# Fitting an antibody to a charged and greasy site on VapC

How do you cover a patch of leucines when it is surrounded by arginines and aspartates? The leucines invite burial, while each charge needs water or a partner. That was the problem facing an antibody Fv at this largely helical site on the bacterial ribonuclease VapC.

The target sequence: MILDTNAVSALLAGQNGSLHRILDGADQHHLPLPVIAEYQYGLLRLPRPQRLQSLFRRLEADSIVLLPDRTTADVYATVRQELKTKGQPISENDVWIAALSRQFDLEVVSQDAHFDHVPRIRRISW

The starting antibody: VH: EVKLQQSGAELVKPGASVKLSCTASGFTAAYHQVHWVKQRPGQGLEWIGRIKANNGDIKYDPKFQGKATITVDMYSNIAYLRLTSLTSEDTAVYYCGRWRIILPNFLWGAGTTVTVSS VL: DIELTQSPSSVPVTLGESVSISCRSSTSLDDDDDPDQLYWFLQRPGQSPQLLIYYVDRLASGVSDRFSGSGSGTDFTLRISRVEAGDFGVYYCLQNDLDTSTFGSGTKLEIK

Every structure and binding outcome here was computed, and none was checked by experiment. HC and LC mark the antibody's heavy and light chains, and residues without a prefix belong to the target. Numbering runs sequentially along each chain. Each round mutated the best design so far, the incumbent.

## Round 1

With HC G26→S + HC F27→H + LC Q37→N, the antibody was predicted to bind far less avidly than the starting design. HC S26 gained a hydrogen bond to D27, but the shorter LC N37 only grazed R58, where glutamine had packed. The antibody shifted, and HC K52 lost its hydrogen bonds to the target backbone.

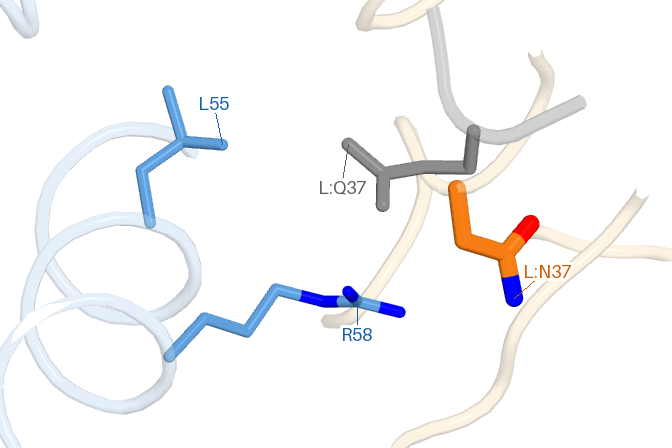
LC Q37→N beside L55 and R58, with the old side chain gray, the new one orange and target residues blue. Only one of the repeated predictions is pictured each time, with dashes for its possible hydrogen bonds; the description keeps to bonds found in a majority of the models.

## Round 2

According to the prediction, HC Y31→D + HC I101→Y + LC D33→S bound better, and this variant became the incumbent. HC D31 still lay against I64, and HC Y101 kept its backbone hydrogen bond to D62. Nearby, HC I102 reached L12, and HC L103 traded H29 for H20. Better seating of that loop, CDR-H3, may have helped, though no single mutation could take the credit.

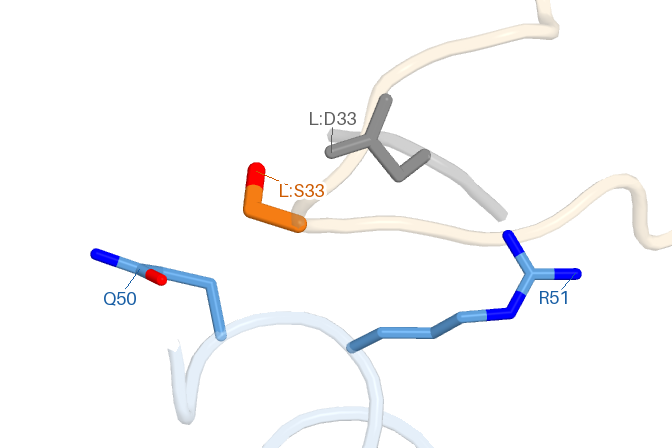
LC D33→S near Q50 and R51, with the old binder superimposed on the new pose.

## Round 3

For HC D31→I + HC K52→T + HC L103→R + LC D34→G, the computed effect on binding was strongly unfavorable. HC R103 found a salt bridge with D24 but gave up leucine's packing against L11 and L23. The pose moved, and HC K52's hydrogen bonds and LC D34's salt bridge with R58 disappeared. The new charge pair apparently could not repay those losses.

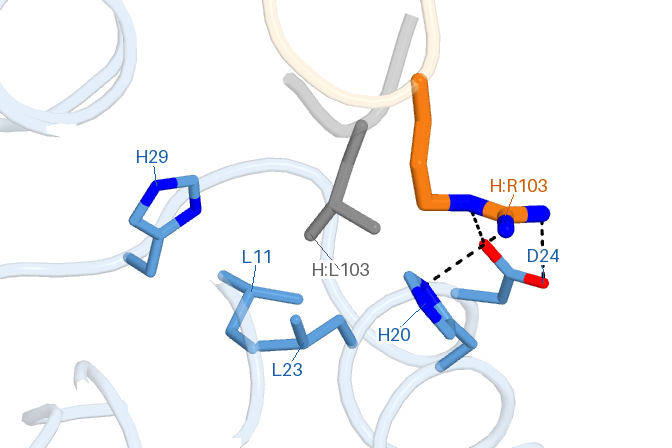
HC L103→R among L11, H20, L23 and D24.

## Round 4

With HC F27→L + HC R100→L + HC L103→F + LC L98→M, binding was expected to be far weaker. HC R100 had held D27 through a salt bridge and a hydrogen bond, neither of which a leucine side chain can supply. But this variant could not be placed reliably on the target, so the cause stayed uncertain.

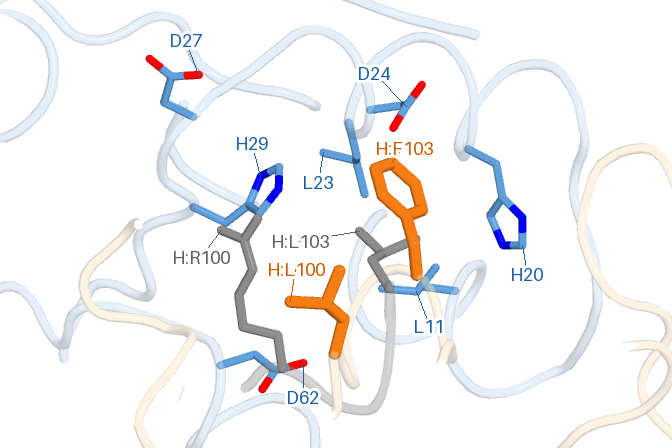
HC L103→F and HC R100→L with L11, L23, D27 and D62.

## Round 5

The HC Q33→H + HC P104→V + LC Q37→D variant was predicted to bind better, and it took over as incumbent. HC H33 stayed against A61 but lost the hydrogen bond to D62, while LC D37 only brushed R58. The benefit perhaps arose elsewhere: HC D31 and HC H32 gained hydrogen bonds to Q28 and D27, respectively, and HC R100 paired with D24.

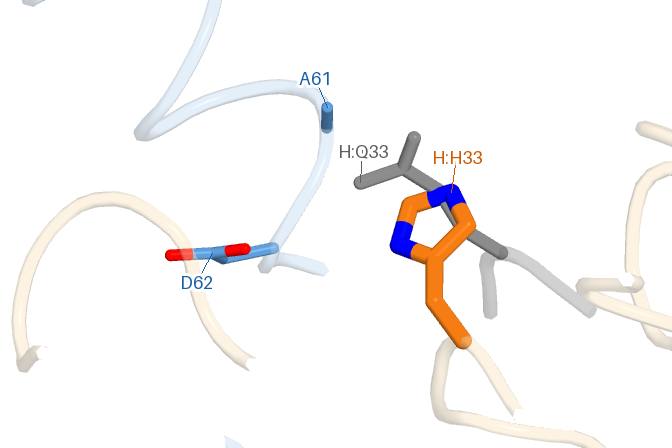
HC Q33→H beside A61 and D62.

## Round 6

For HC F27→K + HC H32→Y + LC S33→L, the modelled effect was strongly unfavorable. HC H32 had hydrogen-bonded to the backbone of D27, whereas tyrosine made no lasting contact. Its neighbor HC D31 also let go of Q28 and I64, suggesting that CDR-H1 had been unsettled.

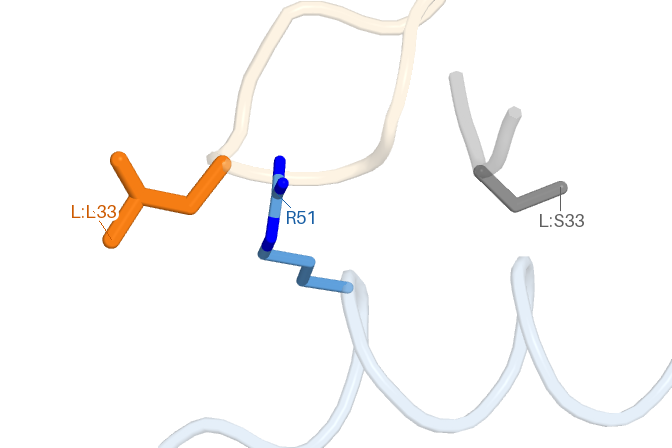
LC S33→L near R51, with the old binder superimposed on the new pose.

## Round 7

With HC F27→K + HC R100→K + HC Y101→N, predicted binding fell sharply. HC K100 kept the positive charge yet lost the salt bridge with D24, so arginine's reach or shape may have mattered. HC N101 retained the backbone bond to D62 but no longer covered A61, and the antibody shifted.

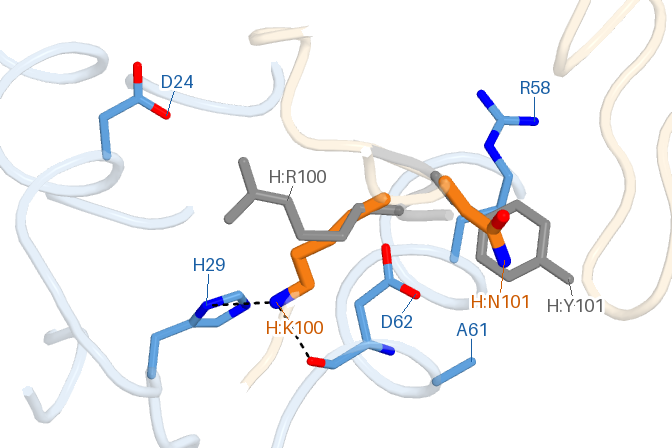
HC Y101→N and HC R100→K with D24, R58, A61 and D62.

## Round 8

According to the prediction, HC N54→Y + HC N55→Y + LC P35→V + LC D36→Y bound better than the incumbent, which it replaced. These positions had scarcely engaged the target. Now HC Y54 rested on I64, HC Y55 hydrogen-bonded to the backbone of V65, and LC V35 nestled against R51, S54, L55 and R58. The wider footprint plausibly explained the gain.

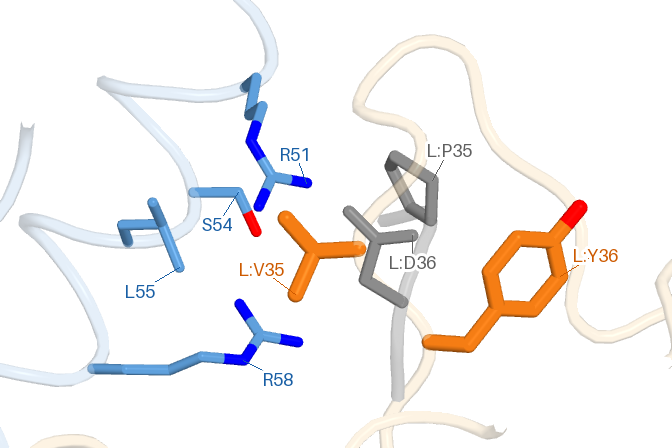
LC P35→V and LC D36→Y with R51, S54, L55 and R58.

## Round 9

For HC Y54→D + LC S33→G + LC D34→N + LC L98→R, the computed effect was strongly unfavorable. LC L98 had lain against R57 and R58, whereas arginine brought a positive charge close to R57, probably repelling it. HC D54 also surrendered most of tyrosine's contact with I64.

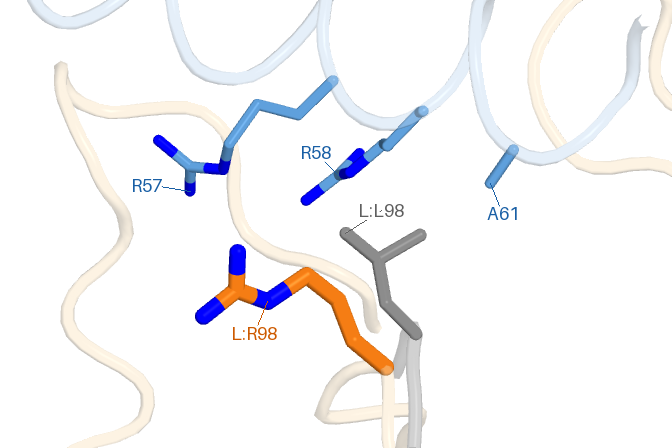
LC L98→R near R57, R58 and A61.

## Round 10

With HC D31→N + LC S33→G + LC V35→A, the antibody was expected to bind much as before, so the incumbent stayed. HC N31 removed a negative charge near D27 but lost the backbone bond to Q28. LC A35 abandoned valine's packing, while LC Y36 moved onto R51 and L55, perhaps compensating.

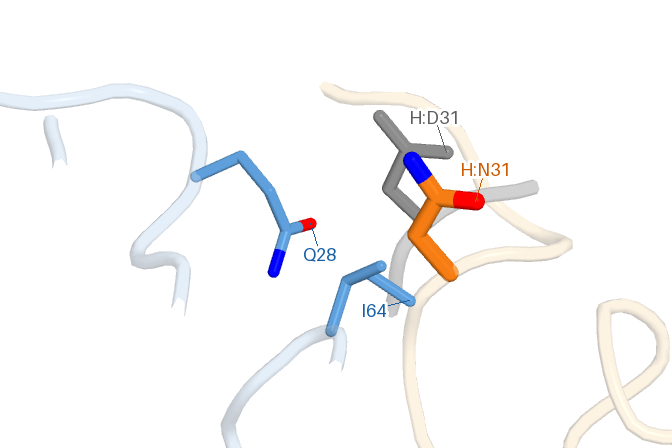
HC D31→N beside Q28 and I64.

## Round 11

The HC H33→Y + HC K52→M + LC Y55→V variant was predicted to bind worse than the incumbent. HC Y33 still covered A61. Methionine, however, lacked the ammonium group with which HC K52 could bond to the backbone of A61 and S63, and that seemed the likeliest cost.

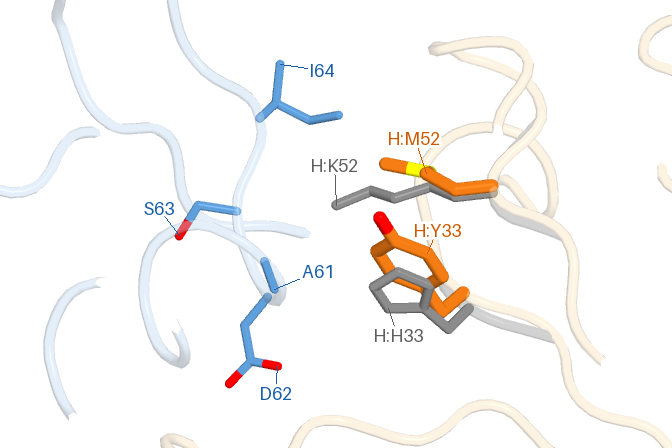
HC K52→M and HC H33→Y with A61, S63 and I64.

## Round 12

For HC F27→I + HC R100→F + LC S33→F, the modelled effect was strongly unfavorable. HC F100 lay against A26, D27, Q28 and D62, but the D24 salt bridge vanished, along with hydrogen bonds from HC D31 and HC H32. A nonpolar ring was presumably a poor partner for this acidic patch.

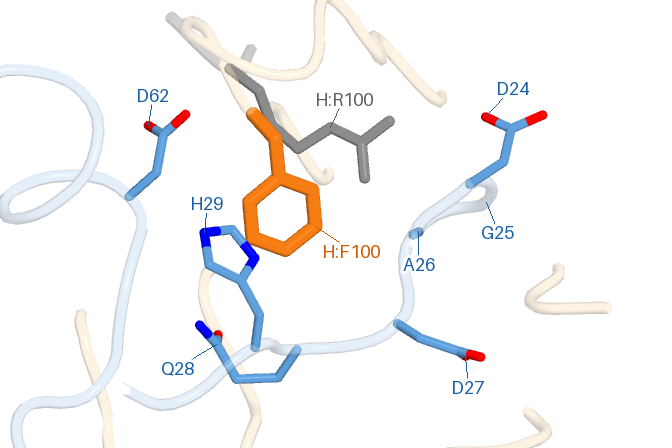
HC R100→F among D24, D27, Q28 and D62.

## Round 13

With HC F27→K + HC Y55→L + LC S33→D, the antibody was predicted to bind far less avidly. LC D33 gained a hydrogen bond to S54, but HC L55 lost tyrosine's bond to V65. CDR-H1 also shed contacts, as it had whenever HC K27 appeared, which hinted at an indirect effect on the loop.

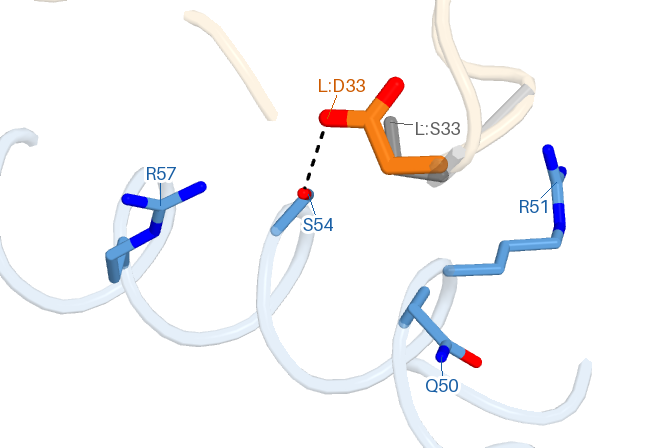
LC S33→D near Q50, R51 and S54.

## Round 14

According to the prediction, HC L103→M + LC Y55→R + LC L98→M bound about as well as the incumbent, which was kept. Both methionines preserved the leucines' contacts, with HC M103 adding D24 and LC M98 adding A61. Flexible nonpolar side chains seemed adequate substitutes.

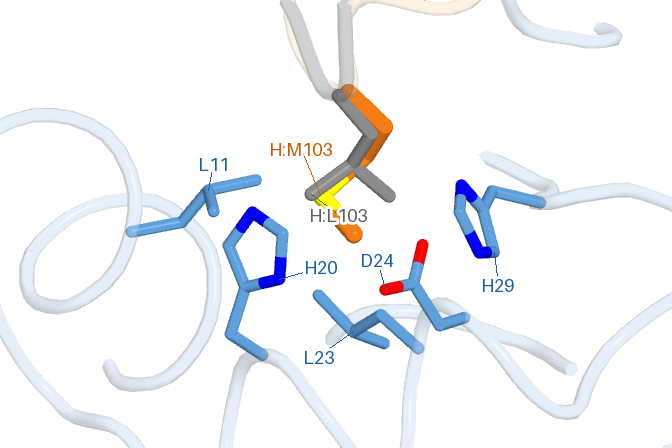
HC L103→M beside H20, L23 and D24.

## What the target asked for

The best design came from round 8 and carried the mutations of rounds 2, 5 and 8. Its predicted binding was far better than at the start, and its interface was modelled with confidence.

Its sequence: VH: EVKLQQSGAELVKPGASVKLSCTASGFTAADHHVHWVKQRPGQGLEWIGRIKAYYGDIKYDPKFQGKATITVDMYSNIAYLRLTSLTSEDTAVYYCGRWRYILVNFLWGAGTTVTVSS VL: DIELTQSPSSVPVTLGESVSISCRSSTSLDDDSDVYDLYWFLQRPGQSPQLLIYYVDRLASGVSDRFSGSGSGTDFTLRISRVEAGDFGVYYCLQNDLDTSTFGSGTKLEIK

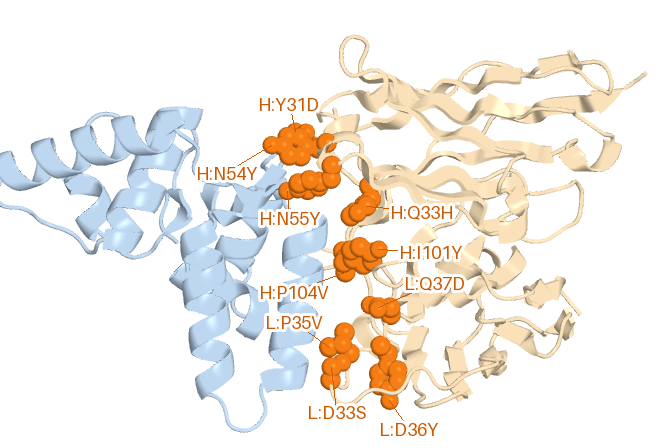
The final complex, with the target pale blue, the binder pale orange and side chains that differ from the start as orange spheres.

So what should we take away? The predictions favored a nonpolar core, with HC I102 among L11, L12, L55 and L59, leucine or methionine at HC 103 and LC 98, and the CDR-H3 backbone bonded to D62. Around it they favored matched polar partners: HC R100 for D24, HC H32 for D27, HC K52 for the target backbone and, in the final model, LC D37 for R58. Tyrosines at HC 54 and HC 55 and valine at LC 35 extended the edges.

They disfavored designs that put arginine at HC 103 or LC 98, or that replaced HC R100, HC K52 or HC F27, even though that phenylalanine hardly met the target. Because mutations always arrived in groups, each of these preferences remained an inference.